Scientist: The target is a thioesterase, with this sequence: MADHFQVRIAVRGYELDVQGHVNQAVYLQYGEHARWQCFQAAGVTPEVLVAAGCGPVVLETTIRYLKELRSGDEVDVDCRFFWGDGKTFRVEQDYTRVDGTPVAVVTGVAGLMDRQSRRLVPRAAERLREMSSDPSVLGL

The starting antibody Fv is: VH: QVQLQESGPGLVKPSETLSLTCTVSGFTDYFPDDHWVRQAPGKGLEWLGVIAFFGLTFYNTPFTSRLTISVDTSKNQFSLKLSSVTAADTAVYYCAREDDRDNMHWGQGTLVTVSS VL: EIVLTQSPDFQSVTPKEKVTITCRASQSIDLELHWYQQKPDQSPKLLIKHADKLVSGIPSRFSGSGSGTDFTLTINSLEAEDAATYYCQQSGGVEYTFGQGTKLEIK

The predicted pose of the binder on its target:
């Protein structure tokens, strides 16, 4: 049983390359999906973000590929956030096949961008806590 | 550790363009917003504008027709151009970098005098 | 434009006394009010960010409070070195603005 938020994703046929493996860029799409599901589970929905005048932006992503994924595989992607007192926060995501095999690790830097000014919003953690109906899902 | 240094001419003739460059050195966060602020002799601080790290600029409204702020990331520099200057533009000009922890790092300031 | 009005414009204060400087914004800026100290011939120095967050390295006798439109800088037990001009600055709008300044002198 996971002790933090995760999402289970089933590999789809069109995500495979000519060798029958999940394309490297698709791993990043799985990470984005999991992060978005985490935000929504915390009550930080697109509607809430639009009303607050901001939206999430990824500033840096690093991925380490450990194992391939193939047709018929399912992968659990978690979402762990590490909050500071300023504009940016860090994210870490482990990708684990349902048999327990580690398949990838993503780390990244993100923030909230003000829709009008297109600048990063200050006090991002505090702002997200104020928007969220369940901040504990984000670790806030 | 972060150091900012303004450079440019200290004397500018009326109707010409005031041009300054800020050189940033030292270690800083990846996502700065870069500002220009001035202070006329004996007066308060006046914010001129910002270039956000995504490249958009925002100017103090009275200056929108005369002011250009630009950045050269390869040289870690940002610049100010203020056209059609008058004696009222005589001031100490500061550059400042806003980091992603919401701290502001200031240059030492440079006096620009507008005189014939 | 968000106008910041400081009060008082000038204050002469005895050392070790408590000093209070106020800043009023013309519209709500939430917590986006910052306090600067400027001594003659020096660059502004950030003291307080986001209304009440003391900047690293600033003496604990400085504190800030407020939200929305009304903000206060407090200096508990004034030191002689605190003689300076103090500015509030807002970042709640797209255009930043400064208050007109409060000059603080020691009696």
């Amino acid at each position: 049983m996971a002790d933090h938020f995760q999402v289970r994703i089933a590999v789809r046929g069109y995500e495979l390359d000519v060798q029958g493996h999940v394309n490297q860029a698709v791993y990043l799409q799985y990470g984005e999906h999991a992060r978005w599901q985490c935000f929504q589970a915390a009550g930080v929905t697109p509607e809430v973000l639009v009303a607050a005048g901001c939206g999430p932006v990824v500033l840096e992503t690093t991925i380490r590929y450990l194992k391939e994924l193939r047709s018929g595989d399912e992968v659990d992607v978690d979402c762990r956030f590490f909050w500071g007192d300023g504009k940016t926060f860090r994210v870490e995501q482990d990708y684990t096949r349902v048999d327990g095999t580690p398949v990838a690790v993503v780390t990244g830097v993100a923030g909230l961008m003000d829709r009008q000014s297109r600048r990063l919003v200050p006090r991002a953690a505090e702002r997200l806590r104020e928007m969220s109906s369940d901040p504990s899902v984000l670790g806030l | 550790q972060v150091q900012l240094q303004e450079s440019g001419p200290g004397l500018v003739k009326p109707s010409e363009t005031l041009s300054l460059t800020c050189t940033v050195s030292g270690f800083t966060d990846y996502f700065p917003d870069d500002h220009w602020v001035r202070q006329a002799p004996g007066k308060g601080l006046e914010w001129l504008g910002v270039i956000a790290f995504f490249g958009l600029t925002f100017y103090n409204t009275p200056f929108t027709s005369r002011l250009t702020i630009s950045v050269d990331t390869s040289k870690n520099q940002f610049s100010l151009k203020l056209s059609s200057v008058t004696a009222a533009d005589t001031a100490v000009y500061y550059c400042a970098r806003e980091d992603d922890r919401d701290n502001m790092h200031w240059g030492q300031g440079t006096l620009v005098t507008v005189s014939s | 434009e968000i106008v910041l009005t400081q009060s008082p414009d000038f204050q002469s204060v005895t050392p070790k006394e408590k000093v209070t400087i106020t800043c009023r914004a013309s519209q709500s800026i939430d917590l986006e009010l910052h306090w600067y100290q400027q001594k003659p011939d020096q660059s502004p120095k950030l003291l307080i960010k986001h209304a009440d967050k003391l900047v690293s390295g600033i003496p604990s006798r400085f504190s800030g409070s407020g939200s929305g439109t009304d903000f206060t800088l407090t200096i508990n037990s004034l030191e002689a070195e605190d003689a300076a001009t103090y500015y509030c600055q807002q970042s709640g709008g797209v255009e930043y603005t400064f208050g007109q300044g409060t000059k603080l002198e020691i009696k």

Colleague: Nothing here is measured; every structure and every effect on binding is a model's prediction.

Scientist: Numbering sequentially along each chain, would heavy Phe58Asn disrupt binding?

Colleague: No, it greatly enhances predicted binding. In CDR-H2, phenylalanine rests against target Ser117, whereas asparagine hydrogen-bonds to target Arg119. A small amide probably suits this polar loop better. Elsewhere, light Tyr96 loses its bond to that arginine, and heavy Arg101 gains a salt bridge to target Asp85. This becomes the parent sequence.

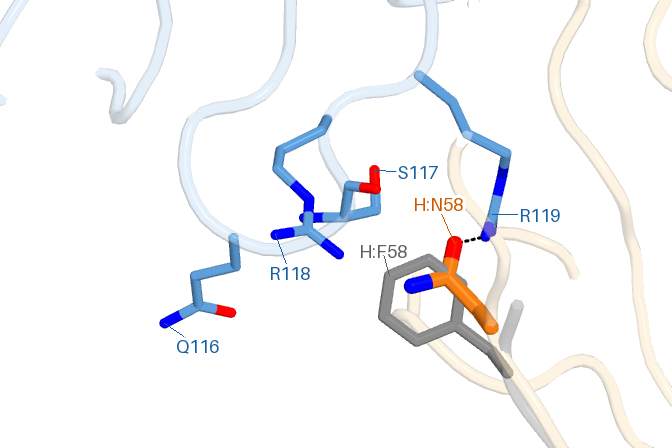
Heavy Phe58Asn beside target Ser117 and Arg119, with the old side chain gray, the new one orange and target residues blue. Dashes in these pictures mark polar contacts in a single prediction; the description keeps to bonds found in a majority of the models.

Scientist: Does heavy Asn58Leu lose or gain affinity relative to the parent sequence?

Colleague: It loses a great deal of predicted affinity. Leucine is similar in size, but its side chain cannot hydrogen-bond and only grazes target Arg119. That suggests the amide matters, beyond simply being smaller than a ring. Asparagine stays.

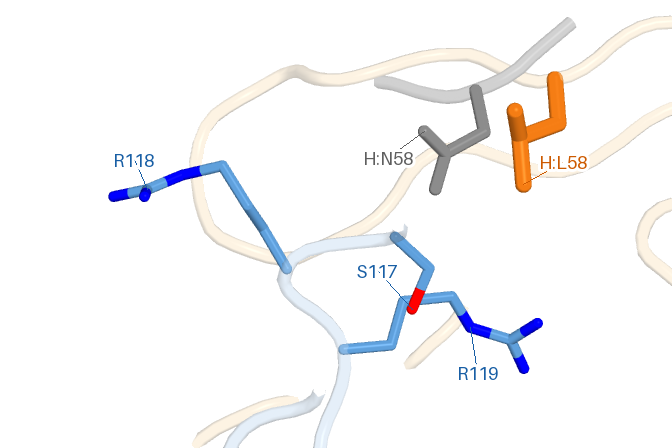
Heavy Asn58Leu with target Ser117, Arg118 and Arg119.

Scientist: Does heavy Asp33Glu/Phe53Arg/Arg101Gln favor binding or disfavor it?

Colleague: Disfavors it, in the model. Heavy Glu33 reaches the backbone of target Leu120, but heavy Arg53 abandons the ring's packing against target Leu59 and Leu120, and heavy Gln101 gives up the salt bridge to target Asp85. Either loss could hurt, though the trial cannot separate the swaps. None is kept.

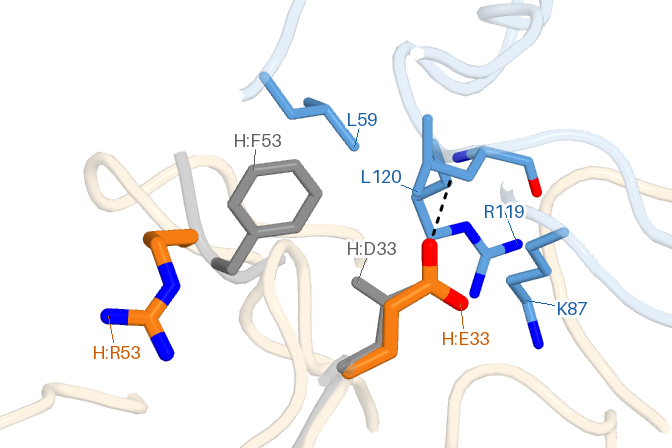
Heavy Asp33Glu/Phe53Arg with target Leu59, Lys87, Arg119 and Leu120.

Scientist: How does light Val94Tyr compare with the parent sequence in affinity?

Colleague: It is predicted to fall short. This CDR-L3 valine lies against target Gln116 and Ser117 while its backbone bonds to target Arg119. Tyrosine adds a hydrogen bond to the glutamine, but both light residue 94 and heavy Asn58 lose theirs to the arginine. The bulkier ring may unsettle that arrangement.

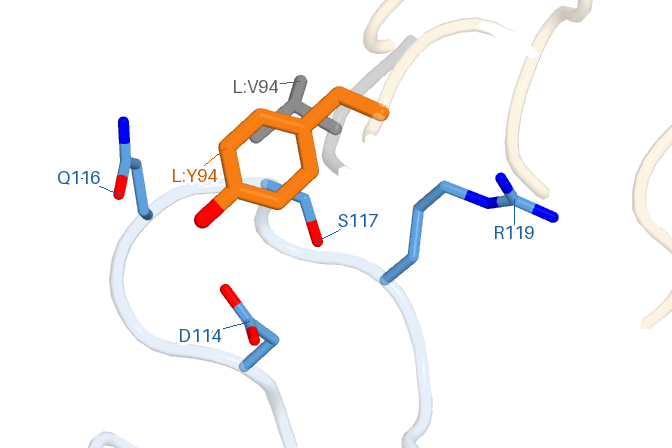
Light Val94Tyr with target Asp114, Gln116, Ser117 and Arg119.

Scientist: Following heavy Asp100Gly, how does binding compare?

Colleague: Modelled binding is comparable. The CDR-H3 aspartate's hydrogen bond to target Thr88 disappears, but glycine preserves the main-chain bond with target Lys87. The side chain seems dispensable here, though the parent sequence retains it.

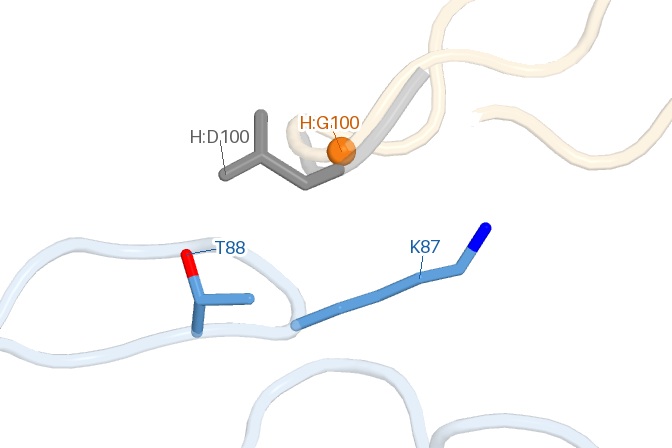
Heavy Asp100Gly with target Lys87 and Thr88.

Scientist: Does light Val94Leu leave affinity intact?

Colleague: No, predicted affinity drops. Leucine still meets target Gln116 and Ser117, but the bonds to target Arg119 from its own backbone and from heavy Asn58 are lost, just as with tyrosine. Both larger residues disturb the same bonds, so compact valine probably fits this spot better.

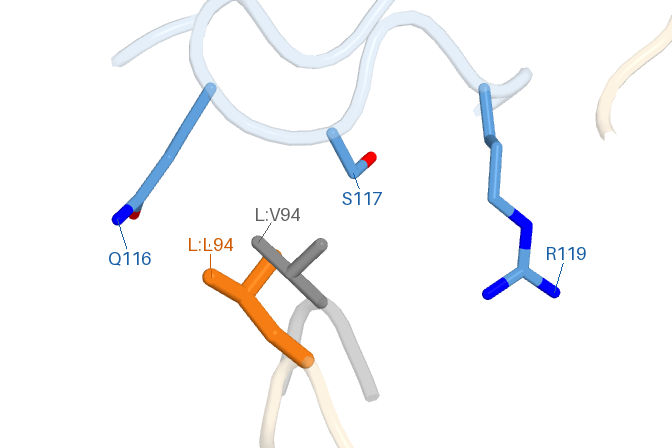
Light Val94Leu with target Gln116, Ser117 and Arg119.

Scientist: Would heavy Phe31Ala disrupt binding?

Colleague: No, computed binding looks undisturbed. The CDR-H1 ring covers target Leu59, Thr88 and Val109; alanine touches target Leu59 and Leu120. Neighboring heavy Tyr30 picks up contacts with target Leu59 and Glu60, which may compensate for the missing ring. The swap is not carried forward.

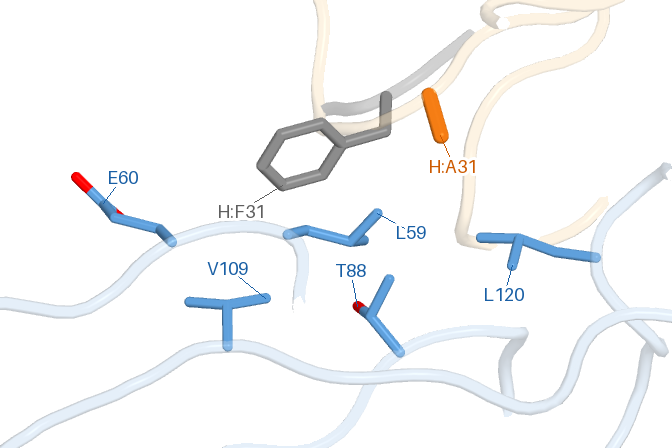
Heavy Phe31Ala with target Leu59, Glu60, Thr88, Val109 and Leu120.

Scientist: Does heavy Thr28Ser lose or gain affinity?

Colleague: Neither gain nor loss is predicted. This CDR-H1 position makes no lasting contact with the target in either form, so removing a methyl group presumably changes little. Threonine stays.

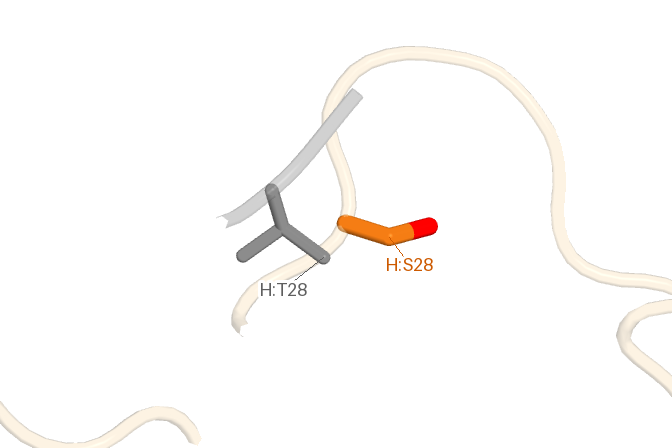
Heavy Thr28Ser, with no target residue near enough to draw.

Scientist: Does heavy Leu56Tyr favor binding or disfavor it?

Colleague: Favors it, by prediction. Both residues lean on target Arg118 from CDR-H2, but with tyrosine present, heavy Asn58 also bonds to the backbone of target Ser117. Heavy Asp100 meanwhile loses its bond to target Thr88. A polar aromatic ring may suit the arginine and its loop better than an aliphatic chain does. This is the new parent sequence.

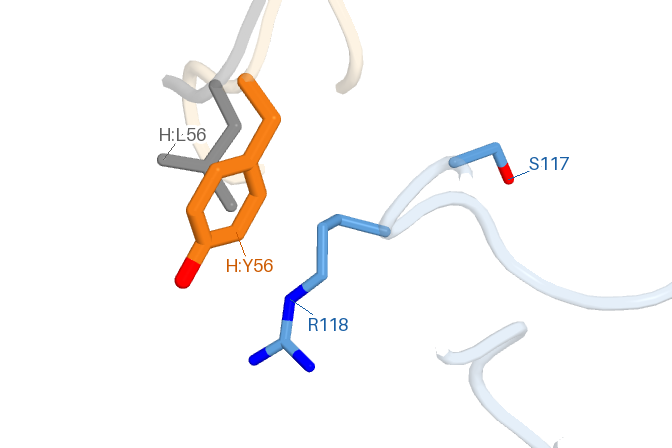
Heavy Leu56Tyr with target Ser117 and Arg118.

Scientist: How does heavy Asp99Arg compare with that parent sequence?

Colleague: Its predicted affinity falls short. The aspartate's backbone bonds to target Lys87, while arginine hardly reaches it, and light Asp30 loses its salt bridge to target Arg123. Placing a positive charge near the lysine is plausibly unfavorable, although the contacts do not settle the cause.

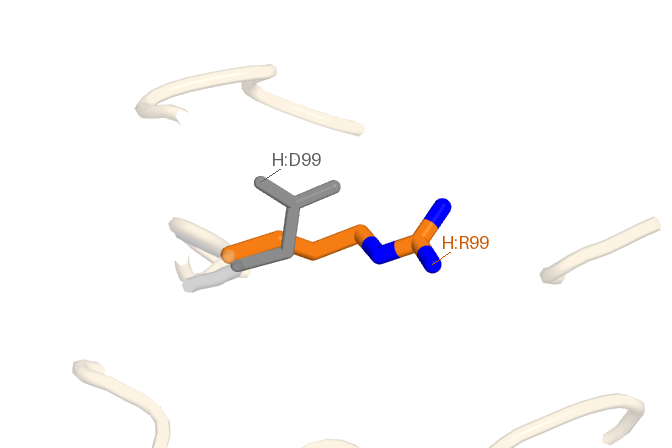
Heavy Asp99Arg, with no target residue near enough to draw.

Scientist: Following heavy Asp102Lys, how does the antibody bind?

Colleague: Comparably, in the model. This CDR-H3 aspartate forms a salt bridge with target Lys87 and touches target Pro122; lysine holds no stable contact. Heavy Asp100 gains contacts with target Gly86 and Lys87, perhaps offsetting the loss. The parent sequence is unchanged.

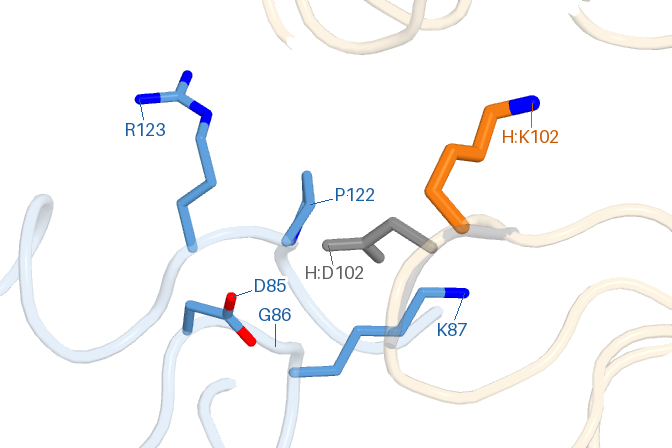
Heavy Asp102Lys with target Gly86, Lys87 and Pro122.

Scientist: Does heavy Phe31Val leave affinity intact?

Colleague: Yes, predicted affinity is intact. Valine trades the ring's contacts with target Leu59 and Val109 for target Thr88 and Leu120. Together with alanine, it suggests that this position accepts hydrophobic residues of quite different sizes. Phenylalanine remains.

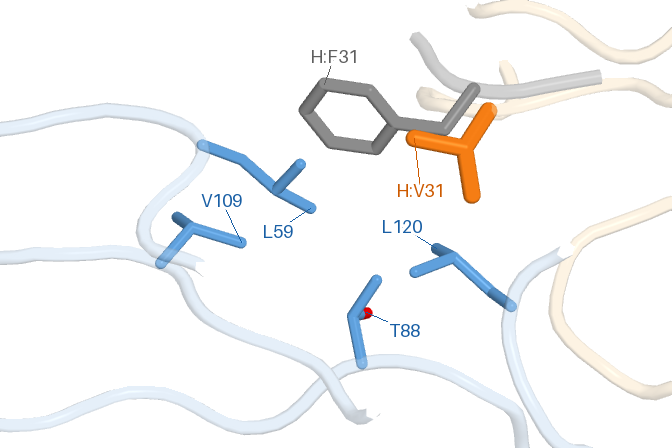
Heavy Phe31Val with target Leu59, Thr88, Val109 and Leu120.

Scientist: Would heavy Tyr56Asn disrupt binding?

Colleague: No, modelled binding looks undisturbed. Asparagine still sits against target Arg118 and adds hydrogen bonds to the backbone of target Ser117 and Arg118. Those may stand in for the ring, offering a second way to engage this polar loop. Tyrosine is retained.

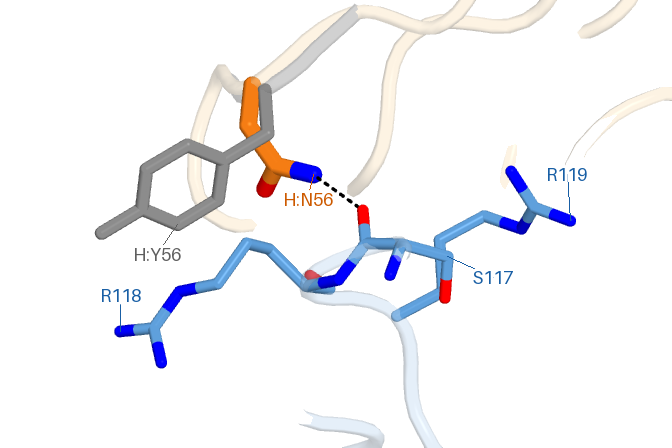
Heavy Tyr56Asn with target Ser117, Arg118 and Arg119.

Scientist: Does heavy Ala52Glu lose or gain affinity?

Colleague: It loses predicted affinity. The CDR-H2 alanine only brushes target Arg118 and Arg119. Glutamate presses against the latter but forms no salt bridge, and heavy Tyr56 gains a bond to the former. These added contacts do not explain the drop; partly burying an unpaired charge might.

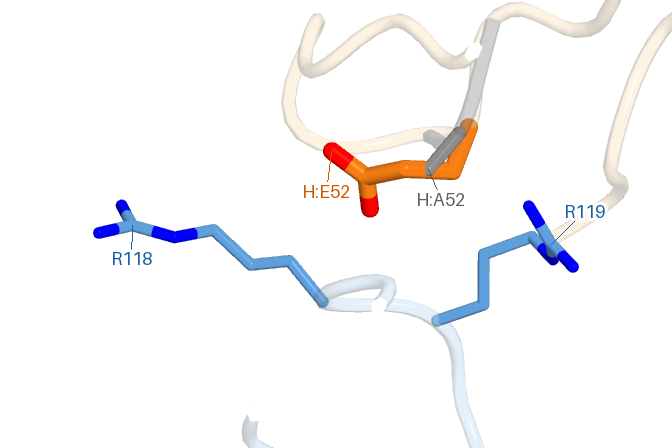
Heavy Ala52Glu with target Arg118 and Arg119.

Scientist: Does heavy Asp102Ser favor binding or disfavor it?

Colleague: Favors it, the model predicts. Serine gives up the salt bridge and only skims target Lys87 and Pro122. Elsewhere, heavy Phe54 reaches target Val57, heavy Tyr56 bonds to target Arg118, and heavy Asp100 meets target Gly86. Since lysine brings no benefit here, a small neutral residue may be what lets the loops settle. Serine joins the parent sequence.

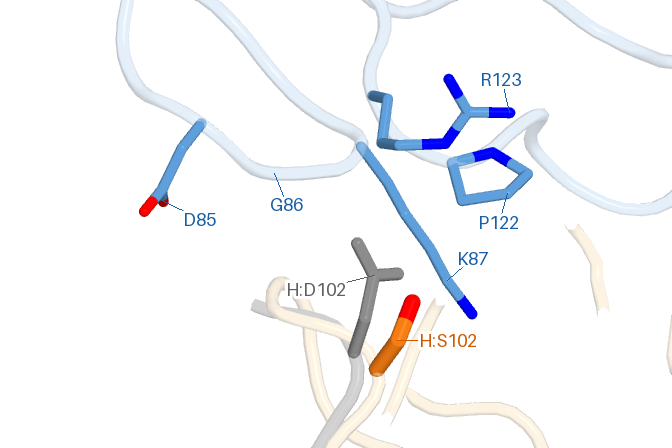
Heavy Asp102Ser with target Gly86, Lys87 and Pro122.

Scientist: How does heavy Arg101Pro compare in affinity?

Colleague: It is predicted to fall far short. Proline touches target Asp85 but cannot form arginine's salt bridge. Target Lys87 also loses its salt bridge with heavy Glu98 and its main-chain bond with heavy Asp100. Proline restricts the backbone, so it probably distorts CDR-H3 as well as removing a charge.

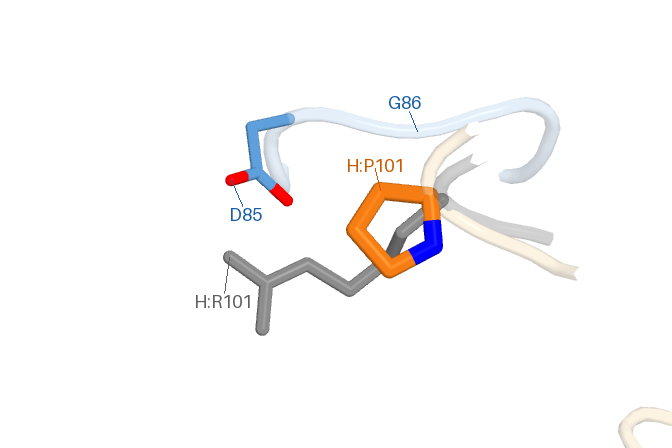
Heavy Arg101Pro with target Asp85 and Gly86.

Scientist: Following heavy Tyr30Lys/Phe53Ile together with light His50Glu, how does binding compare?

Colleague: It is predicted to bind better. Neither heavy residue holds a steady contact in the parent sequence. Now heavy Lys30 forms a salt bridge with target Glu60, and heavy Ile53 nestles among target Leu59, Met113 and Leu120. In CDR-L2, light His50 lies against target Pro122 and Arg123; glutamate pairs with that arginine, while light Asp30 loses its own pairing. Charge matching and hydrophobic fit may both help, but no swap is isolated. All three are kept.

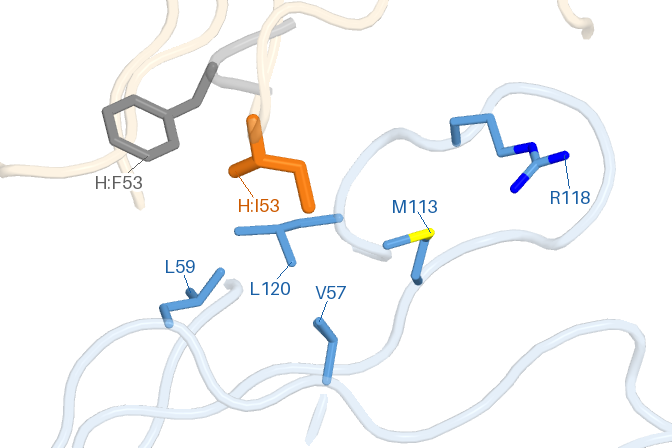
Heavy Phe53Ile with target Leu59, Met113 and Leu120.

Scientist: Which variant ranks best overall?

Colleague: The one carrying heavy Tyr30Lys/Phe53Ile/Leu56Tyr/Phe58Asn/Asp102Ser and light His50Glu. It is predicted to bind far better than the start, with a confidently modelled interface. Its sequence is: VH: QVQLQESGPGLVKPSETLSLTCTVSGFTDKFPDDHWVRQAPGKGLEWLGVIAIFGYTNYNTPFTSRLTISVDTSKNQFSLKLSSVTAADTAVYYCAREDDRSNMHWGQGTLVTVSS VL: EIVLTQSPDFQSVTPKEKVTITCRASQSIDLELHWYQQKPDQSPKLLIKEADKLVSGIPSRFSGSGSGTDFTLTINSLEAEDAATYYCQQSGGVEYTFGQGTKLEIK

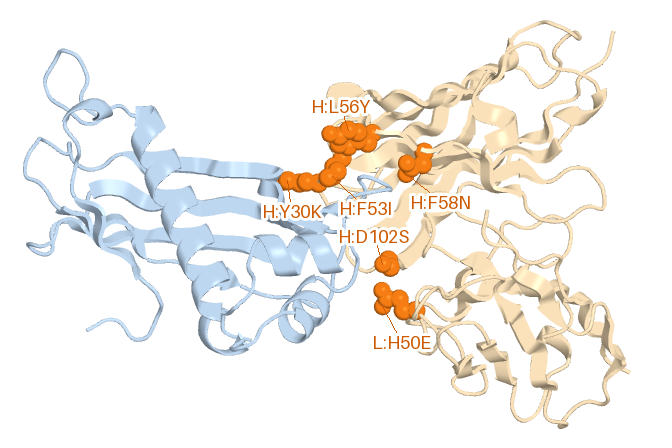
The whole final complex, with the target pale blue, the antibody pale orange and side chains that differ from the start as orange spheres.

Scientist: What does this target want from a binder?

Colleague: The predictions favor polar partners for the loop from target Gln116 to Arg119. Heavy Asn58 is the clearest case, supported by tyrosine or asparagine at heavy 56 and compact valine at light 94. Beside that loop, heavy Phe31, Ile53 and Phe54 cover the hydrophobic patch around target Leu59 and Met113, with smaller residues tolerated at heavy 31.

The favored design also matches charges: heavy Asp33 and Glu98 with target Lys87, heavy Arg101 with target Asp85, heavy Lys30 with target Glu60, and light Glu32 and Glu50 with target Arg123. Not every salt bridge pays, since serine outranks aspartate at heavy 102, and heavy 100 seems to contribute mainly through its backbone.

The predictions argue against large hydrophobic residues at heavy 58, extra bulk at light 94, glutamate at heavy 52, arginine at heavy 99 and proline at heavy 101.